# Recognizing a mixed surface on the resolvase RusA

A binder for this site must cover proline-rich loops and a helix face while accommodating nearby charges of both signs. Burying nonpolar surface is generally favorable, but polar groups that lose their water need new partners.

The target is the prophage-encoded Holliday junction resolvase RusA of Pseudobacteriovorax antillogorgiicola, possibly a single domain of it. All structures and binding effects here are computed predictions, not measurements.

Target sequence: MPDISFTVPVEPTPKNSTKWGRGRAYTPAKVRNAAQAIRDYIKENYRGAPLDGPLGLDVVYYRRRPASKRKSKVWADTKPDEDNYTKLFKDALEGILWTNDSRISDGRYRKMFTDGPGRIEFRLWQLQE

Starting binder, a 63-residue helical miniprotein: SVEAFVERLAARLPPEDRERFFEYFRFYLRLFAPDGEISPARARMIEVTMQLIAEELLEERRQ

Backbone model:
């Protein structure tokens, strides 16, 4: 089984991240729309069955760099939290790339700034016993 | 059209953010529509990501 690699050209979006009281909450519509865009992109580009594992997954969430951050700052060390990005990503692709996200036994997740467009880059592979 | 949608989003942004906002749009167009033609599904994907970026830019200005 060859490795699966994609660049998903969607700004990373978290699940379960809110800033109530300031009108800046990630609404259910934003979360749903981001997840649907990720799903639609992968469905256009992946024709296989969902993998049943055990699986390795390596993801980089490239966040658009805010104007306030130095160009030398590579690691995105502010909210949203990495695990909230990953929750949206894993939920979005359940039934498409993996049968259940519990099958992902070896994961690496990075959150970084980019000066280009926001995107999600990942590699997925079958683990060897 | 996806261009009209993005122009409406840009109009809500401070002037200093608009050029970079359009640079992102042109980059996504090159990824999704290299031949100048775009499916409705791809246009929707660009609209989604550009709206997310616009909302992030507006939030940054309020901070």
């Amino acid at each position: 089984m060859p490795d699966i690699s994609f660049t998903v050209p969607v700004e990373p979006t978290p699940k379960n991240s809110t800033k109530w009281g300031r009108g800046r909450a990630y609404t259910p519509a934003k979360v749903r729309n981001a997840a649907q865009a990720i799903r639609d992109y992968i469905k256009e580009n992946y024709r296989g069955a969902p993998l049943d594992g055990p699986l390795g997954l390596d993801v980089v969430y490239y966040r658009r760099r805010p104007a306030s951050k130095r160009k030398s700052k590579v690691w995105a060390d502010t909210k949203p939290d990495e695990d909230n990005y990953t929750k949206l990503f894993k939920d979005a692709l359940e039934g498409i790339l993996w049968t259940n996200d519990s099958r992902i036994s070896d994961g690496r997740y990075r959150k970084m700034f980019t000066d280009g467009p926001g995107r999600i880059e990942f590699r997925l592979w079958q683990l060897q016993e | 059209s996806v261009e009209a949608f993005v122009e409406r989003l840009a109009a809500r942004l401070p002037p200093e953010d608009r050029e970079r906002f359009f640079e992102y749009f042109r980059f996504y167009l090159r990824l999704f529509a290299p031949d100048g033609e775009i499916s409705p599904a791809r246009a929707r994907m660009i609209e989604v990501t550009m709206q997310l970026i616009a909302e992030e830019l507006l939030e940054e200005r309020r901070q």

Helices 2 and 3 of the binder form the interface. Each mutant is built on and compared with the working design, the best so far. Substitutions always refer to the binder.

## Helix 3 and the target's Pro117 loop

Leu52→Asn + Glu60→Asp alters a leucine lying against target Glu11 and Lys30, and a glutamate that pairs with target Arg64 and touches Pro66. Scoring suggests poorer binding, and the pair is dropped. The mutant cannot be placed reliably on the target, so neither its contacts nor the responsible substitution can be identified.

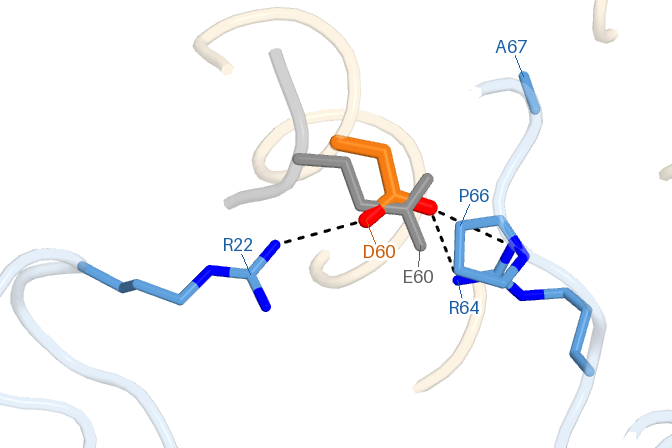
Glu60→Asp near target Arg22, Arg64, Pro66 and Ala67, with the old side chain gray, the new one orange and target residues blue. These views use one predicted model apiece and draw its polar contacts as dashes; the discussion ignores those that don't recur across predictions.

Phe27→Ala trims a ring that rests on target Pro117. The prediction is far better binding, and this becomes the working design. Alanine still touches Pro117, while binder Thr49 gains contact with target Val10, and binder Ile53 with target Arg64. Removing bulk from helix 2 may let helix 3 settle closer.

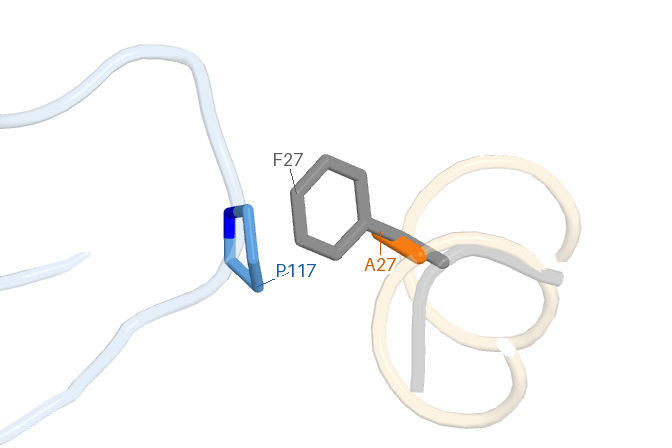
Phe27→Ala beside target Pro117.

Leu52→Phe + Glu60→Met replaces the leucine, now touching target Lys30, and the glutamate paired with target Arg64. Predicted binding falls far behind that of the working design, which stays. No dependable binding geometry emerges. Methionine cannot form a salt bridge, but that loss cannot be separated from the effect of the larger ring.

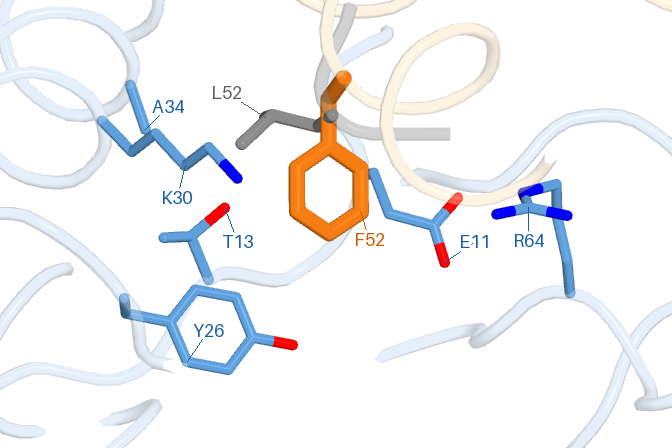
Leu52→Phe near target Glu11, Tyr26 and Lys30.

Met45→Gln changes a side chain lying across Ala37, Asp40 and Tyr41 of the target helix. The model indicates a probable impairment, so methionine stays. Glutamine has the same neighbors; its amide is presumably costlier to bury there than a thioether.

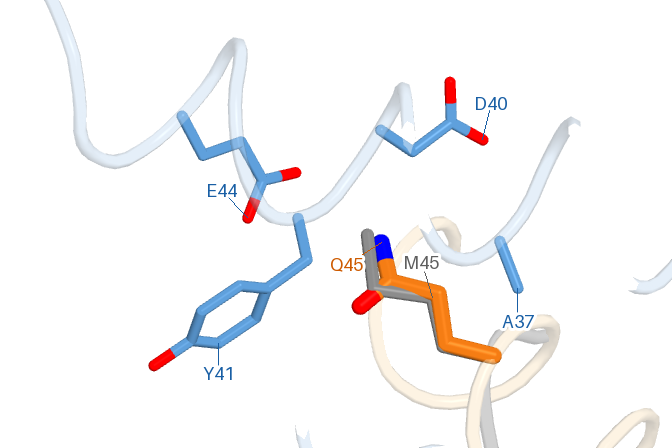
Met45→Gln against target Ala37, Asp40, Tyr41 and Glu44.

## Around target Pro9 and Arg64

Tyr28→His + Leu31→Phe changes two residues that touch target Pro9. The tyrosine also contacts target Pro117 and hydrogen-bonds to the Gly118 backbone. In the model, the pair makes the binder much less sticky, and it is discarded. Histidine keeps both prolines but loses the hydrogen bond. Binder Phe31 and Phe32 now meet target Thr7, Pro117 and Arg119, and Phe32 leaves target Tyr41. Either substitution could drive this apparent shift.

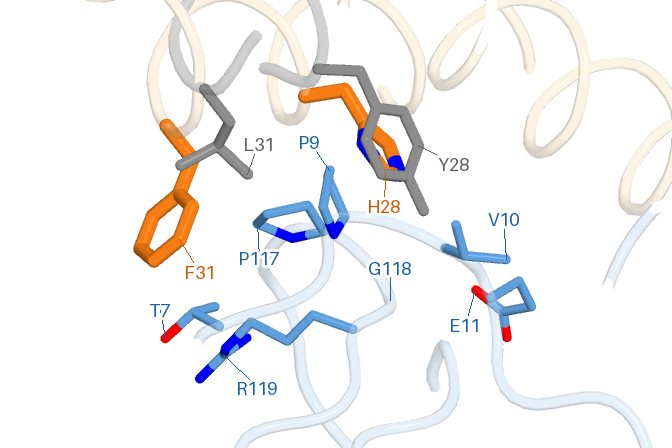
Tyr28→His + Leu31→Phe near target Thr7, Pro9, Pro117, Gly118 and Arg119.

Ala41→Pro + Leu57→Phe replaces an alanine grazing target Glu44 and a leucine against target Arg64. Scoring points to much poorer binding, and neither is kept. Phenylalanine still meets Arg64, but proline has no lasting target contact. Binder Arg42 no longer packs against target Glu44, nor binder Met45 against target Asp40. Proline may disturb this stretch of helix 3, although the ring could also contribute.

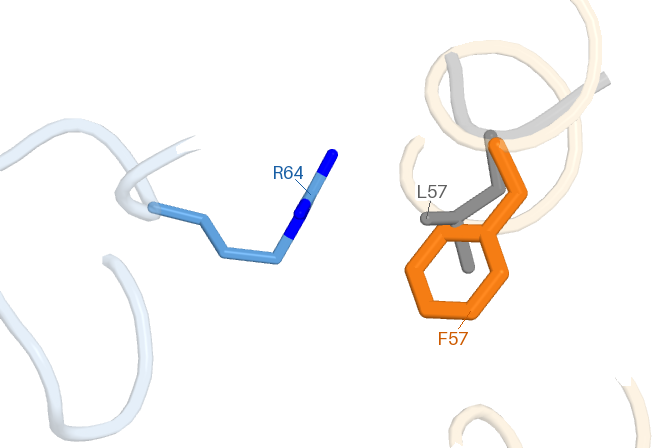
Leu57→Phe beside target Arg64.

Glu55→Asp + Glu56→Gln modifies two acids. Glu55 pairs with target Lys30, while Glu56 pairs with target Arg64 but lies near the like charge of target Glu11. The mutant is predicted to bind better and becomes the working design. Aspartate keeps the salt bridge and packs against Lys30, and glutamine hydrogen-bonds to both Glu11 and Arg64. An amide can donate and accept hydrogen bonds without repelling Glu11, a plausible benefit, though neither substitution is tested alone.

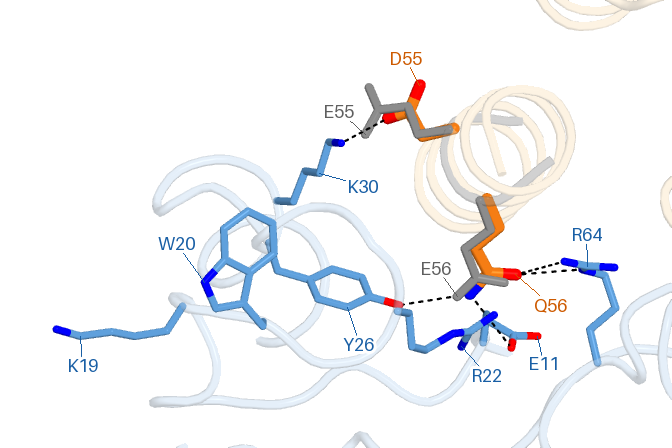
Glu55→Asp + Glu56→Gln near target Glu11, Lys30 and Arg64.

Tyr28→Ile removes the phenol that spans target Pro9 and Pro117 and bonds to Gly118. Computed binding trails that of the working design by a wide margin, so tyrosine remains. Isoleucine retains only Pro117, and binder Ile53 loses target Glu11. A short, branched side chain appears to offer neither the reach nor the hydrogen bond of tyrosine.

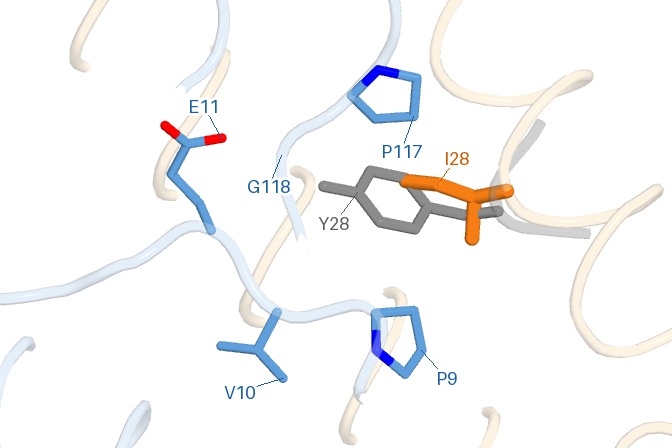
Tyr28→Ile near target Pro9, Pro117 and Gly118.

## Target Glu11 and the Arg64 region

Ile53→Tyr enlarges a residue touching target Glu11 and Arg64. A large impairment is predicted, and the substitution is set aside. The new ring touches only Arg64. Binder Tyr28 loses target Pro117 and trades its Gly118 hydrogen bond for one to the Pro9 backbone, while binder Thr49 leaves target Val10. The added bulk probably displaces the binder.

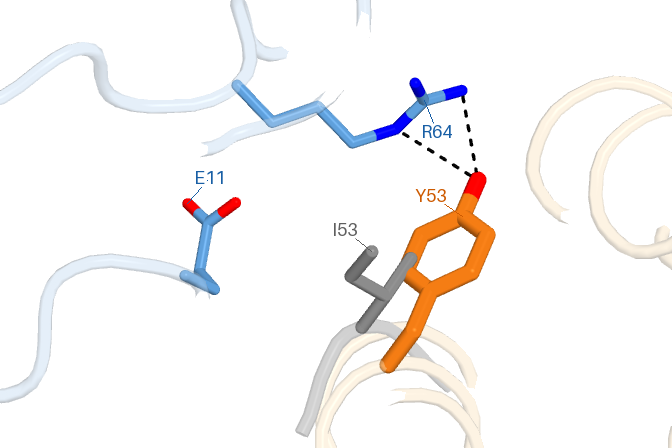
Ile53→Tyr beside target Glu11 and Arg64.

Glu60→Gln neutralizes the residue that pairs with target Arg64 and touches Pro66. The modelled binder becomes less sticky, so glutamate stays. Glutamine only brushes Arg64, and binder Gln56 loses its hold on target Glu11. Since the two side chains are nearly the same size, the missing charge is the likely cause.

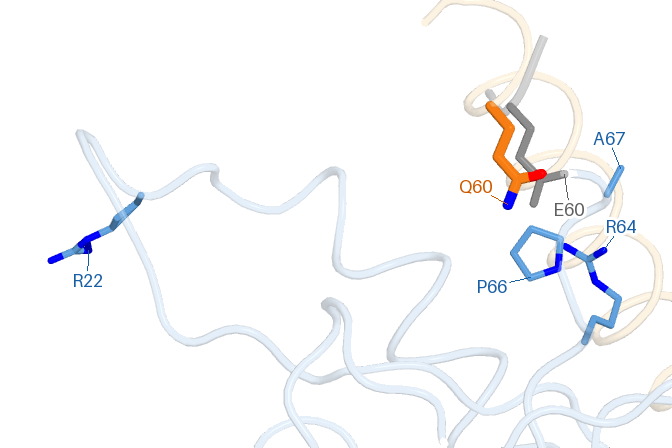
Glu60→Gln near target Arg64 and Pro66.

Arg20→Trp removes a positive charge close to target Arg64. Scoring suggests much weaker binding, and arginine is retained. Tryptophan lies against Arg64, and binder Tyr24 gains target Pro117 and a hydrogen bond to Gly118. However, binder Thr49 and Gln56 lose packing against target Val10 and Glu11, respectively. Any relief of repulsion seems outweighed by this rearrangement.

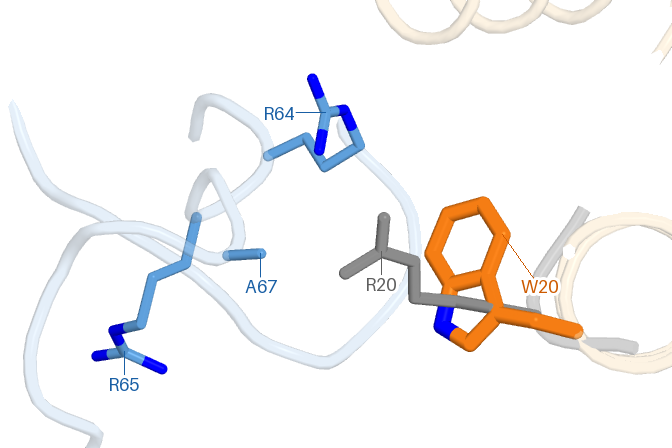
Arg20→Trp near target Arg64, Arg65 and Ala67.

## The Pro9–Tyr41 patch and its polar surroundings

Phe32→Leu exchanges a ring touching target Pro9 and Tyr41 for an aliphatic branch. The computed comparison favors the mutant, which becomes the working design. Leucine has the same two partners, so the contacts alone do not explain the gain.

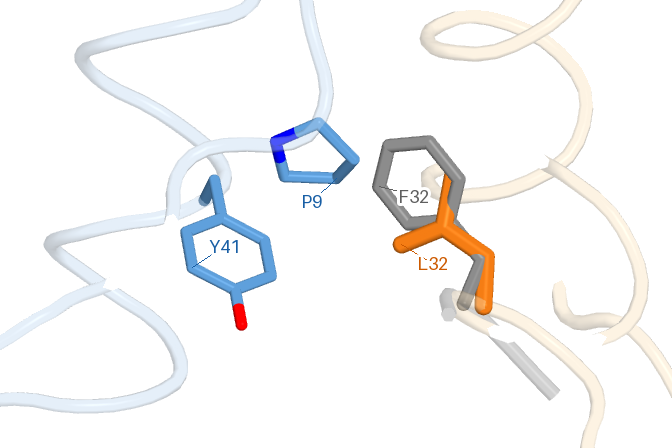
Phe32→Leu beside target Pro9 and Tyr41.

Tyr28→Phe + Leu52→Asn removes the hydroxyl from the tyrosine bonded to target Gly118 and makes polar the leucine against target Glu11 and Lys30. Predicted binding lags far behind that of the working design, which is unchanged. Phenylalanine covers both prolines but makes no hydrogen bond. Asparagine bonds to target Thr13 and the backbone of Glu11 and Pro12, yet leaves Lys30. Binder Leu32 also loses target Tyr41, and binder Leu57 loses target Arg64. The new hydrogen bonds apparently fail to repay these losses, which cannot be assigned to one substitution.

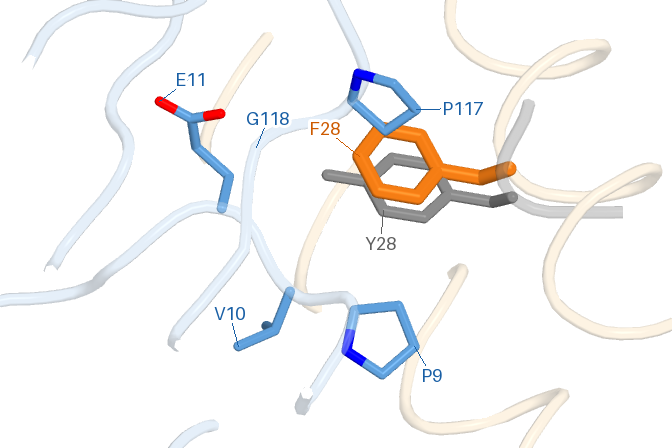
Tyr28→Phe near target Pro9, Pro117 and Gly118.

Leu32→Met + Arg42→Ile alters the leucine on target Pro9 and Tyr41 and the arginine paired with target Glu44. The predicted result is an impairment, and the pair is dropped. Methionine touches only Pro9, and isoleucine finds no stable partner. Either the lost packing or the lost salt bridge could account for the decline.

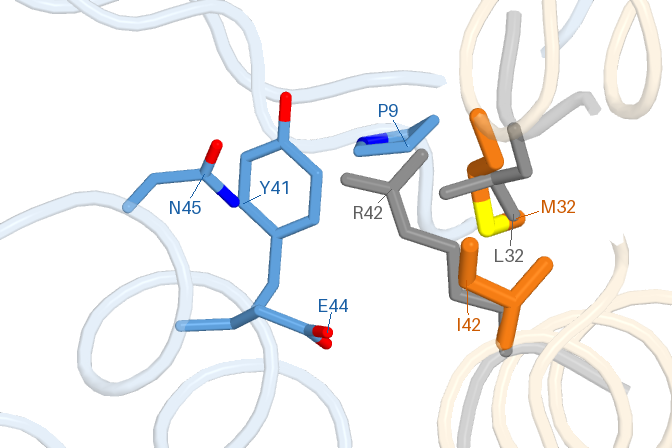
Leu32→Met + Arg42→Ile near target Pro9, Tyr41, Glu44 and Asn45.

Leu31→Tyr enlarges a side chain touching target Pro9 and Pro117. In the model, the binder is about as sticky as before, and leucine stays. Tyrosine keeps Pro9 and exchanges Pro117 for target Thr7, while other gains and losses seem to cancel. That an aromatic ring is tolerated here hints that histidine is the main liability in Tyr28→His + Leu31→Phe.

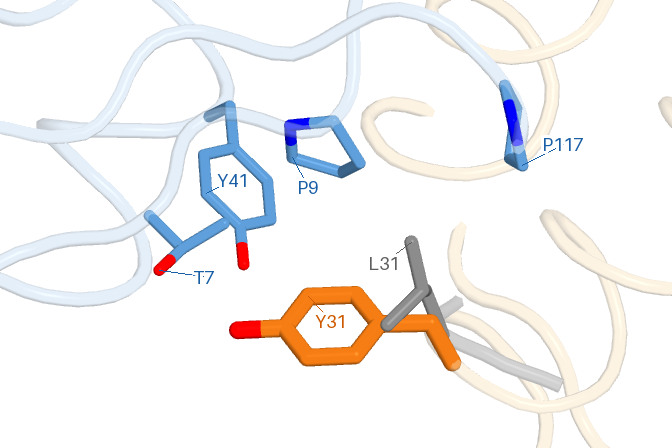
Leu31→Tyr near target Thr7, Pro9, Tyr41 and Pro117.

Gln56→Trp replaces the amide that links target Glu11 and Arg64. Scoring suggests poorer binding, so glutamine remains. Tryptophan lies against target Pro80 instead, both hydrogen bonds disappear, and binder Ile53 loses target Arg64. One nonpolar contact is probably a poor exchange for a link between opposite charges.

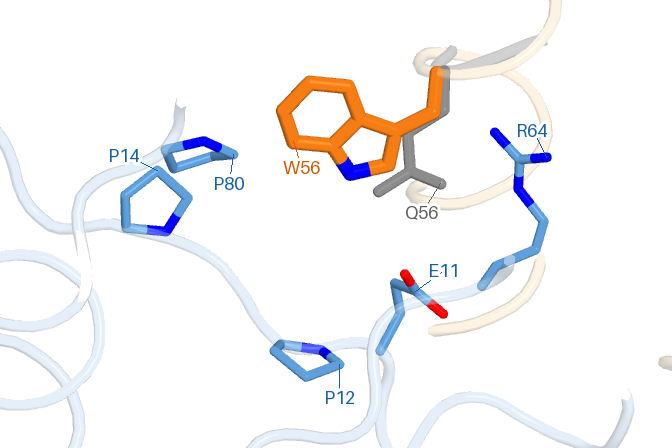
Gln56→Trp near target Glu11, Arg64 and Pro80.

## What the site asks of a binder

The best design carries Phe27→Ala + Phe32→Leu + Glu55→Asp + Glu56→Gln. It is predicted to bind far better than the starting binder, with a confidently modelled interface.

Final binder: SVEAFVERLAARLPPEDRERFFEYFRAYLRLLAPDGEISPARARMIEVTMQLIADQLLEERRQ

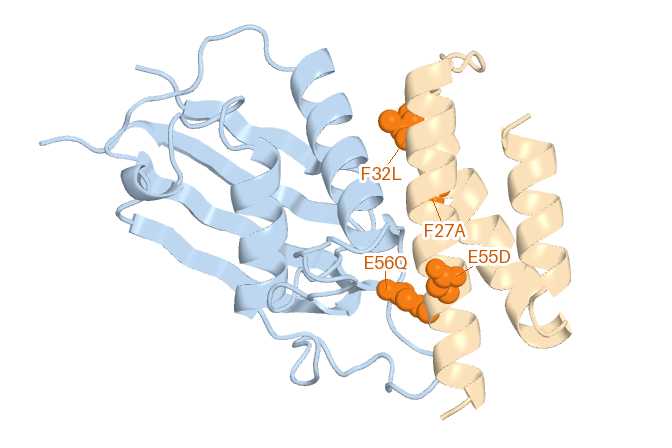
The final complex, with the target pale blue, the binder pale orange and the side chains that differ from the start as orange spheres.

On helix 2, the predictions favor tyrosine at position 28, covering target Pro9 and Pro117 and bonding to the Gly118 backbone. Every mutant that replaces it loses that bond and fares much worse. They also prefer alanine to phenylalanine at 27 and leucine at 32, while 31 accepts leucine or tyrosine.

On helix 3, they favor nonpolar methionine at 45 against the target helix and compact isoleucine at 53, with Thr49 bonding to the backbone of target Glu11. Position 60 suits glutamate, paired with target Arg64, and position 56 appears to suit a neutral amide between that arginine and target Glu11. Asp55, Arg42, Leu52 and Leu57 are reasonable to keep, although each is varied only alongside another substitution.

The predictions argue against large aromatic residues at 20, 53 and 56, and against glutamine at 45 or 60. Overall, they favor modest nonpolar side chains around Tyr28, with each polar group matched to its neighbors on the target.